# Fitting a nanobody to a HAD domain

How do you hold on to a surface that is oily in one place and charged right next door? Our site has exposed aromatic rings beside loops rich in glycine, alanine and proline, with acids and arginines close by. A binder has to cover the nonpolar parts without stranding polar groups that would be happier in water.

The target is a HAD domain-containing protein from Polynucleobacter, possibly just one domain of it, and the binder is a 124-residue nanobody. Every structure here, and every verdict on binding, comes from computation rather than measurement.

Here is the target: MASQPSKKLLFLDFDGVLHPTSAHGQGLLSKAPLLEAITDEDCRIILSTSWRFQYSLEELCAKLPEKVSIKVIGMTGAPYIGKHSRYYEIISYVSQLDCKPVQWRALDDAYWEFPVGCPELIRCNPNTGITEREISLLNGWLGTSSQVPAL

And here is the starting nanobody: QVKLEESGGGLVQAGGSLRLSCAASERLSDNSIMAWFRQAPGAEREFVAVIGWRTGNAYYADSVKGRFTISRDNAKVTVYLQMNNLKREDTAVYFCAVLPISSRFGPYDDFDYWGQGTQVTVSS

A model of the two together, with the target as the first chain:
């Protein structure tokens, strides 16, 4: 028994991800139930949405389906000022974790807030929000081994 | 268009306190975000603190946690920065900023309106 799984984190945006950017009122967060199909019970969610400036973590969790909200363990902190702001907000969160190494993915439509070709970004279509495609990509990643090679 | 006016800066001895104010010229929507930034001579502008207008949720840079407190008064459309236990490295021009609506643009688009700044100088 030589390996330990690394922690897998999903950084979750809301606008353009859990609903199209055109959504209002009852359409907000309409795609959140798709996240119930995440199969890895050890995956945890960090909220990386600008809604964190307007709602508490408890309020944000209350807006999500229960099966999703039980996976939420926090939210990103202070805004980063500069290029690739969302990416550096995520890196700041990861850098302060006690449990390393950490693997992560982001669901986000704002590709310009990440370095070009960022492998951790699952780029969402802001005109639809997430679909079964993004869920399949997440579950594919969650099924991979997180073992650290000896050499 | 929102105009922001900072006040309360000045010269203070290390270990002392100052309170900065930033008054907005018009009412802000509930989804607005107000923030303080600072820029020391020869340095890039850095984030200090941010507050959500509706909830009062606050976030701080690590360098100021435990010493600075951001707050707001919705009726006066004003944000405050209480700065305690000031250090020489806190010397900077402090800027108030607001992001009234969108979070989807780059960092300069995220904060659409900025004040002119107020100088804080911490002496030994």
């Amino acid at each position: 028994m030589a390996s330990q799984p690394s922690k897998k984190l999903l950084f979750l945006d809301f606008d353009g991800v859990l609903h199209p950017t055109s959504a209002h009122g009852q359409g907000l967060l309409s795609k959140a139930p798709l996240l119930e199909a995440i199969t890895d019970e050890d995956c945890r969610i960090i909220l990386s949405t600008s809604w964190r400036f307007q709602y508490s973590l408890e309020e944000l969790c209350a807006k999500l389906p229960e099966k999703v909200s039980i996976k939420v363990i926090g939210m990103t902190g202070a805004p980063y000022i500069g290029k690739h702001s969302r990416y550096y907000e995520i890196i700041s969160y990861v850098s302060q974790l006690d449990c390393k190494p950490v693997q992560w993915r982001a669901l986000d439509d704002a590709y310009w807030e990440f370095p070009v070709g960022c492998p951790e970004l699952i780029r969402c279509n802001p005109n639809t929000g997430i679909t079964e495609r993004e869920i399949s990509l997440l579950n594919g990643w969650l099924g991979t081994s997180s073992q650290v090679p000896a050499l | 268009q929102v105009k922001l006016e900072e006040s309360g800066g000045g010269l203070v001895q290390a270990g002392g306190s100052l309170r900065l104010s930033c008054a907005a010229s018009e009412r802000l929507s509930d989804n607005s975000i107000m923030a303080w930034f600072r820029q020391a001579p020869g340095a890039e502008r850095e984030f200090v603190a941010v507050i959500g207008w509706r909830t009062g949720n606050a976030y701080y840079a690590d360098s100021v946690k435990g010493r600075f407190t951001i707050s707001r008064d919705n009726a006066k459309v004003t944000v405050y920065l209480q700065m305690n236990n000031l250090k020489r490295e806190d010397t900077a021009v402090y800027f108030c900023a607001v992001l009234p609506i969108s979070s989807r643009f780059g960092p300069y688009d995220d904060f659409d309106y900025w004040g002119q700044g107020t100088q804080v100088t911490v002496s030994s």

Numbering runs sequentially along each chain, with no antibody scheme. A script picks the substitutions, and each variant is built on the best design so far, which I call the parent.

## The face around the target's F53 and Q54

We begin with N31H+R54Y. The binder's N31, in CDR1, makes a backbone hydrogen bond to the target's Q54. Its R54, in CDR2, bonds to the backbone of that glutamine, rests on the target's Y55 and forms a salt bridge with E59.

My guess, from the models, is that this pair weakens binding. No reliable pose emerges. Tyrosine cannot replace the salt bridge, which may be the reason, though the histidine could also contribute.

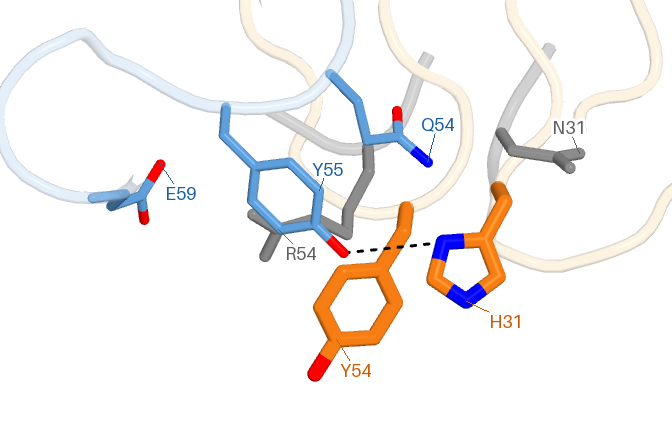
N31H+R54Y near the target's Q54, Y55 and E59, with old side chains in gray, new ones in orange and target residues in blue. Only one of the repeated predictions is pictured each time, with dashes for its possible hydrogen bonds; some don't hold up in repeat predictions, and the text doesn't count them.

Next comes G52E+G106N. The binder's G52, in CDR2, grazes the target's F53, while G106, in CDR3, has no lasting contact.

Versus the parent, this variant is predicted to bind worse, and its placement is uncertain. Perhaps a charged side chain fits poorly beside that ring, where glycine needs almost no room. We keep the starting design.

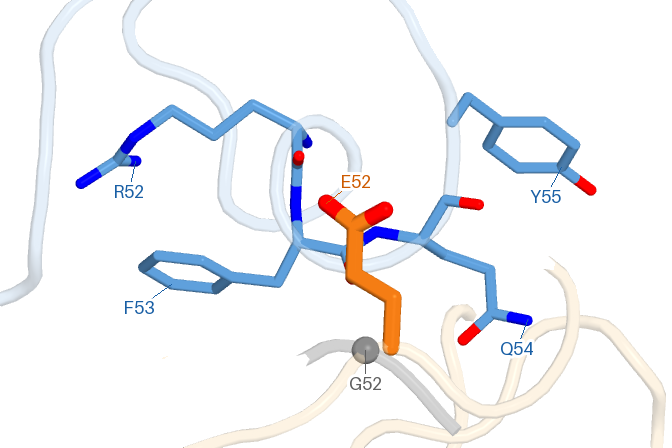
G52E beside the target's R52, F53, Q54 and Y55.

Now take Y59F+Y108H. The binder's Y59, in CDR2, lies against the target's R52, F53, G77 and A78 and hydrogen bonds to the R52 backbone. Y108, in CDR3, has no regular partner.

For this variant, the predicted affinity improves, so it becomes the parent. F59 gives up the hydrogen bond but still covers the target's F53, G77 and A78, and H108 makes no steady contact. A plain ring may suit this largely nonpolar patch, but we cannot divide the credit.

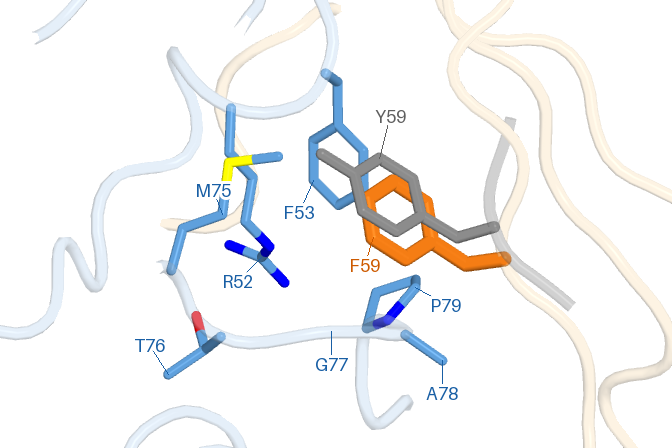
Y59F among the target's R52, F53 and M75 through P79.

## Charged and polar contacts of the binding loops

N31T+R54M+R104T revisits the binder's contacts with the target's Q54, Y55 and E59. It also changes R104, in CDR3, which forms salt bridges with the target's D13, D108 and D109 while sitting near the like-charged R86.

Here, modelled recognition of the target is poorer than in the parent, and the pose is unresolved. Removing positive charges that face acids is a plausible cause, although no single substitution is isolated.

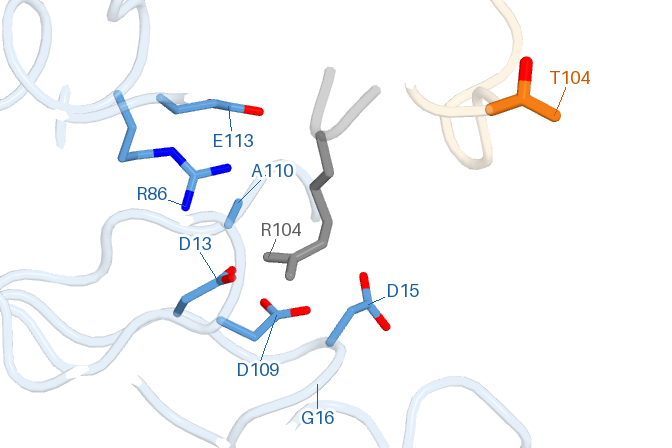
R104T, laid onto the parent's pose, with the target's D13, D15, G16, R86, D109, A110 and E113.

G106N+P107L changes neighbours in CDR3. The binder's G106 has no stable contact, and P107 only brushes the target's G82.

My reading of the prediction is that binding is about unchanged, so the parent stays. L107 settles on the target's F53 and P79, and N106 just reaches E113. Elsewhere, the binder's S102 and S103 gain backbone hydrogen bonds to the target's Q54 and W51, and its F105 meets S50. Extra contacts, then, need not bring a predicted gain. This result also points to G52E as the likelier culprit earlier.

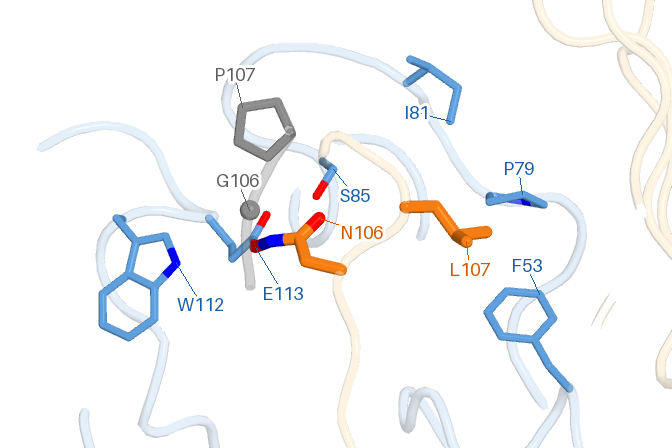
G106N+P107L near the target's F53, P79, I81, S85, W112 and E113, with the old binder laid onto the new pose.

In N57K+P107L, the same replacement of the lightly touching proline comes with a CDR2 change. The binder's N57 hydrogen bonds to the backbone of the target's R52 and Y55.

Compared with the parent, this variant is expected to bind far worse, and it finds no convincing pose. Since P107L was just tolerated, I suspect the lysine, which is long and brings positive charge toward the target's R52.

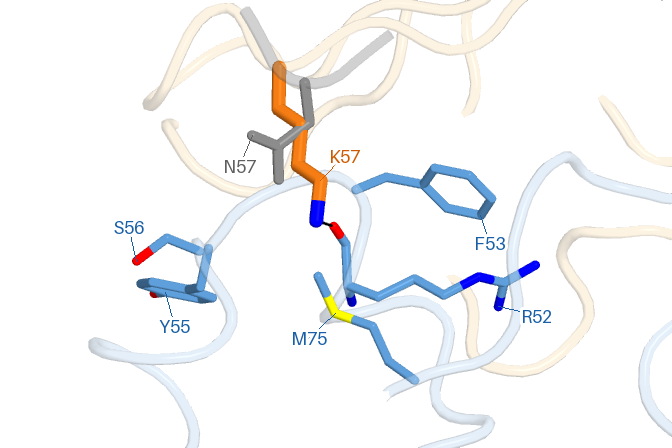
N57K beside the target's R52, F53, Y55, S56 and M75.

N57E+R104M replaces that backbone-bonding asparagine again, along with the binder arginine that pairs with the target's aspartates.

The computed affinity declines sharply, with no dependable structure to inspect. Methionine cannot form salt bridges, and glutamate cannot donate hydrogen bonds to backbone carbonyls. Either could matter, and neither is kept.

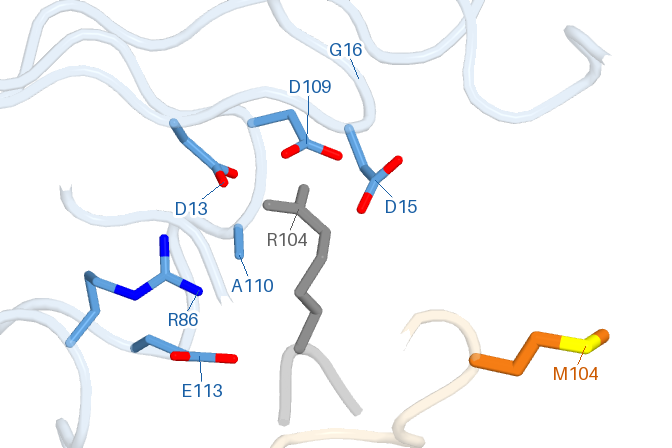
R104M, laid onto the parent's pose, with the target's D13, D15, G16, R86, D109, A110 and E113.

## CDR2 and the target's neighbouring loops

Consider F59H+I101L+S102Y. The binder's F59 covers the target's F53, G77 and A78, while I101 and S102, in CDR3, make no consistent contact.

Predicted recognition is far poorer than in the parent, and the binder is not placed with confidence. A smaller, more polar ring may serve the nonpolar patch badly, though the CDR3 substitutions could also disturb their loop.

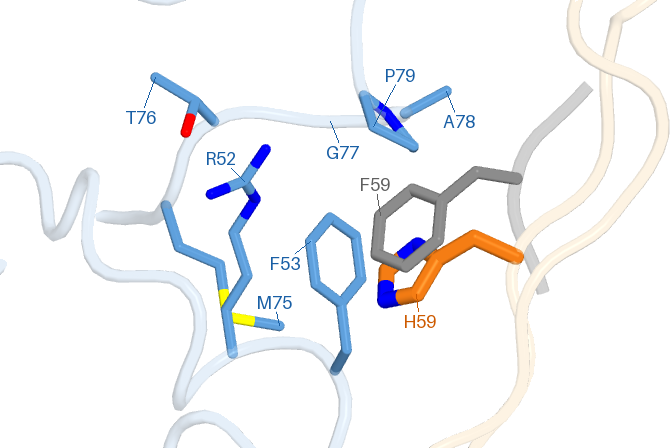
F59H among the target's R52, F53 and M75 through P79.

Next is T55F+P107I. The binder's T55, in CDR2, lies on the target's Q54 and Y55, and P107 skims G82.

The models suggest that binding stays roughly the same, so the parent remains. F55 extends its contact to the target's E59, I107 rests on F53 and P79, and the binder's H108 bonds to E113. But the binder's R54 loses its bond to the target's Q54 backbone, so gains and losses may cancel.

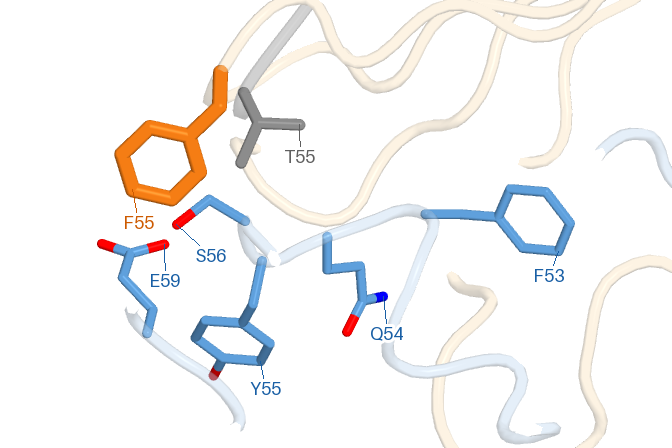
T55F beside the target's F53, Q54, Y55, S56 and E59.

N31E+F59Y+F105Y changes the binder's N31, bonded to the target's Q54, and its F59, seated on F53, G77 and A78. Its F105, in CDR3, has no persistent contact.

Against the parent, this variant is predicted to bind worse, with no trustworthy pose. The restored hydroxyl at 59 or the new acid at 31 might be responsible, but we cannot separate the changes.

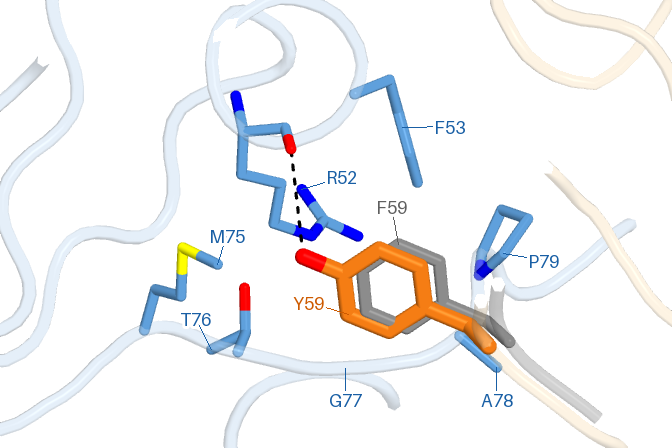
F59Y among the target's R52, F53 and M75 through P79.

Now N57T+L99I+S102V. The binder's N57 bonds to the target's backbone at R52 and Y55, while L99 and S102, in CDR3, have no steady partners.

The predicted affinity improves greatly, and this is our new parent. T57 only lightly touches the target's R52, S56 and M75, and I99 and V102 make no stable contact. Elsewhere, the binder's N31 gains a hydrogen bond to the target's Q54, and its R104 a backbone bond to S50.

So the asparagine's bonds are dispensable here. Perhaps position 57 accepts a small neutral residue more readily than a long charged one, and the beta-branched residues help shape CDR3. The contacts alone do not explain so large a gain.

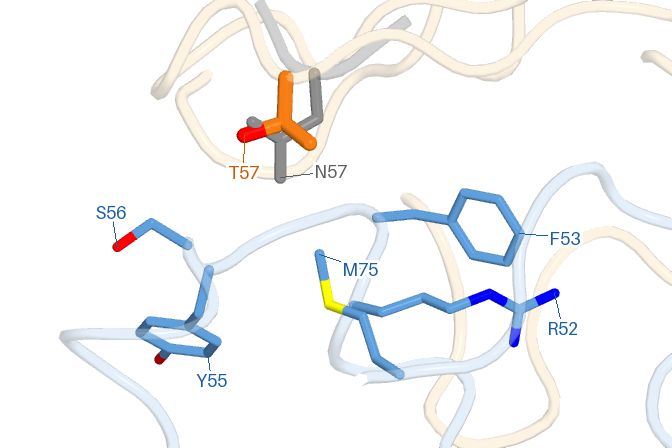
N57T beside the target's R52, F53, Y55, S56 and M75.

## The aromatic patch and the CDR3 surface

F59Y+F105Y adds a hydroxyl to each ring. In this parent, the binder's F59 lies against the target's R52, F53, M75, G77 and A78, and F105 grazes S50.

Modelled recognition is far poorer than in the parent, and no clear pose forms. Burying a hydroxyl at 59 may cost more than its hydrogen bond repays, which would fit the earlier results, but F105Y is present too.

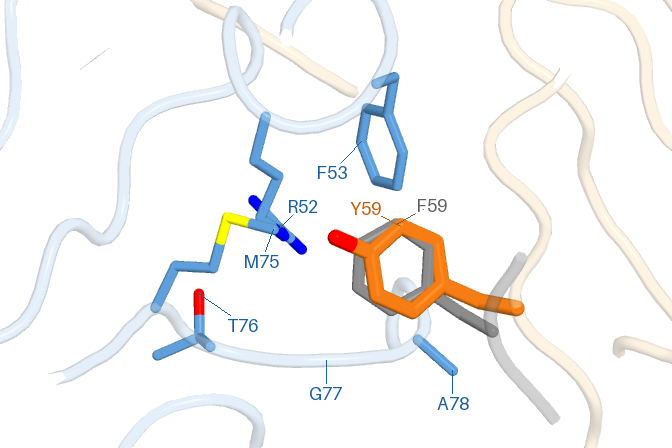
F59Y among the target's R52, F53 and M75 through A78.

In N31D+P107I, we replace the binder's N31, hydrogen bonded to the target's Q54, and its P107, which now sits on F53 and P79.

My expectation from the models is that this weakens binding. D31 scarcely reaches the target's Q54, and I107 keeps F53 but loses P79. Those losses may outweigh a new bond from the binder's R104 to the target's T21 backbone.

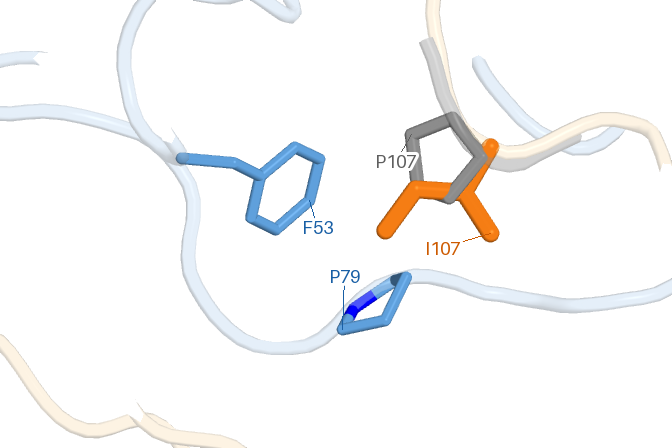
P107I beside the target's F53 and P79.

F59I+F105H changes the binder ring that spans the target's R52, F53, M75, G77 and A78, and the one just touching S50.

Relative to the parent, this variant is computed to bind far worse. I59 loses the target's R52 and M75, and the binder's N31, V50 and T55 lose their respective contacts with Q54, P79 and Y55. The binder's H105 and H108 do reach the target's W112 and E89. I infer that isoleucine fills the patch less well than a flat ring, although H105 may share the blame.

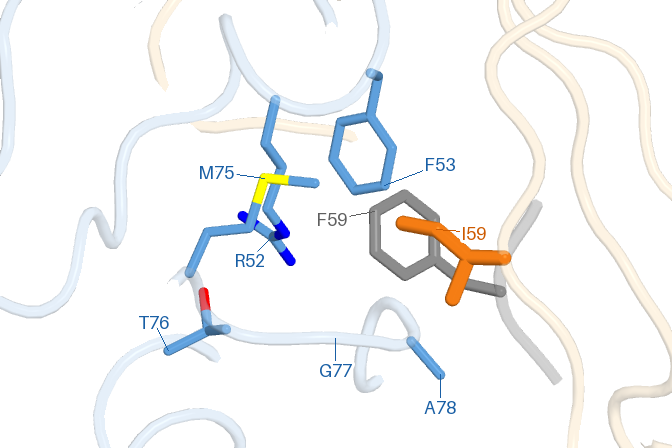
F59I among the target's R52, F53 and M75 through A78.

P100L+F105Y lies wholly in CDR3. The binder's P100 has no regular contact, and F105 brushes the target's S50.

The predicted affinity improves, and we carry both substitutions forward. Y105 lies against the target's A110 and W112, while L100 has no lasting partner. The binder's R104 bonds to the target's T21 backbone, and its H108 meets E89. Replacing proline may let the loop settle so that tyrosine reaches the tryptophan. F105Y is evidently acceptable here, which casts more suspicion on F59Y in the earlier combinations.

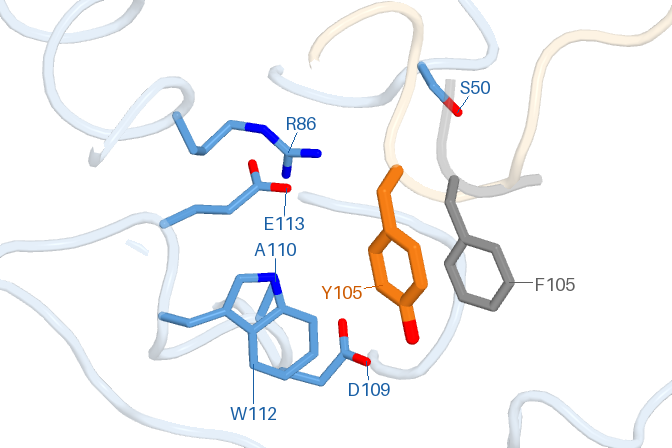
F105Y near the target's S50, R86, D109, A110, W112 and E113.

Now R54T+P107V. The binder's R54 still engages the target's Q54 backbone, Y55 and E59, and its P107 rests on F53 and P79.

Predicted recognition is far poorer than in the parent. V107 keeps the proline's contacts, but T54 makes no steady contact at all. The binder's T55 shifts from the target's Y55 to Q54, and its H108 from E89 to E113. Losing arginine's reach and charge is the likeliest explanation, consistent with the other replacements at 54.

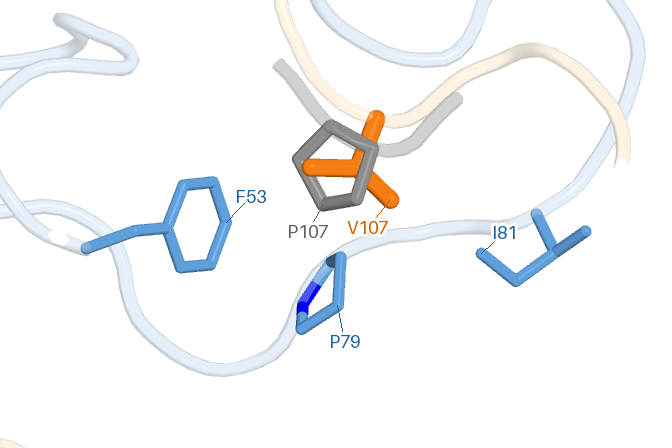
P107V beside the target's F53, P79 and I81.

## What this surface asks of a binder

The best design overall carries N57T+Y59F+L99I+P100L+S102V+F105Y+Y108H. It is predicted to bind far better than the start, with a confidently modelled interface.

Here is its sequence: QVKLEESGGGLVQAGGSLRLSCAASERLSDNSIMAWFRQAPGAEREFVAVIGWRTGTAFYADSVKGRFTISRDNAKVTVYLQMNNLKREDTAVYFCAVILIVSRYGPHDDFDYWGQGTQVTVSS

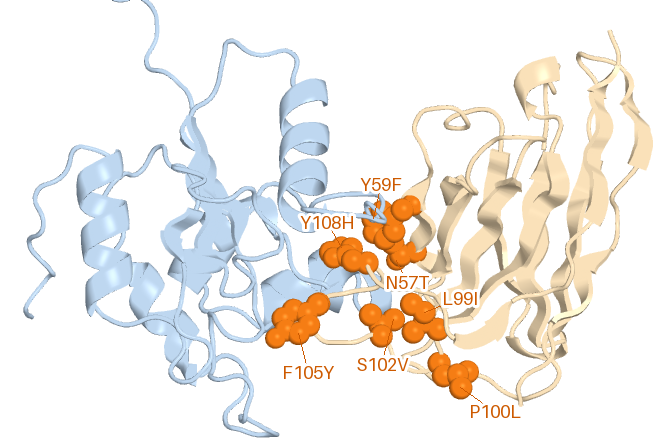
The final complex, with the target in pale blue, the binder in pale orange and side chains that differ from the start as orange spheres.

The predictions favor a nonpolar centre. The binder's F59 covers the patch around the target's F53, M75, G77 and A78, and P107 lies on F53 and P79. The binder's F37, F47 and V50, never varied, extend that cover along the target's A78, P79 and I81.

At the edges, the models favor arginine at binder position 54, reaching the target's Q54, Y55 and E59, with asparagine at 31 and a small neutral residue such as threonine at 57. In CDR3, R104 ends up against the target's D15 and T21 and joins S103 in backbone bonding to S50. The binder's Y105 offers a ring to A110 and W112, and its H108 hydrogen bonds to S85, E89 and E113. The binder's I99, L100 and V102 may help indirectly.

Because substitutions always came in groups, the cautions are inferences too. The predictions favor keeping both arginines, avoiding acids at binder positions 31 and 52, keeping long charged side chains away from 57, and leaving 59 as a plain aromatic ring.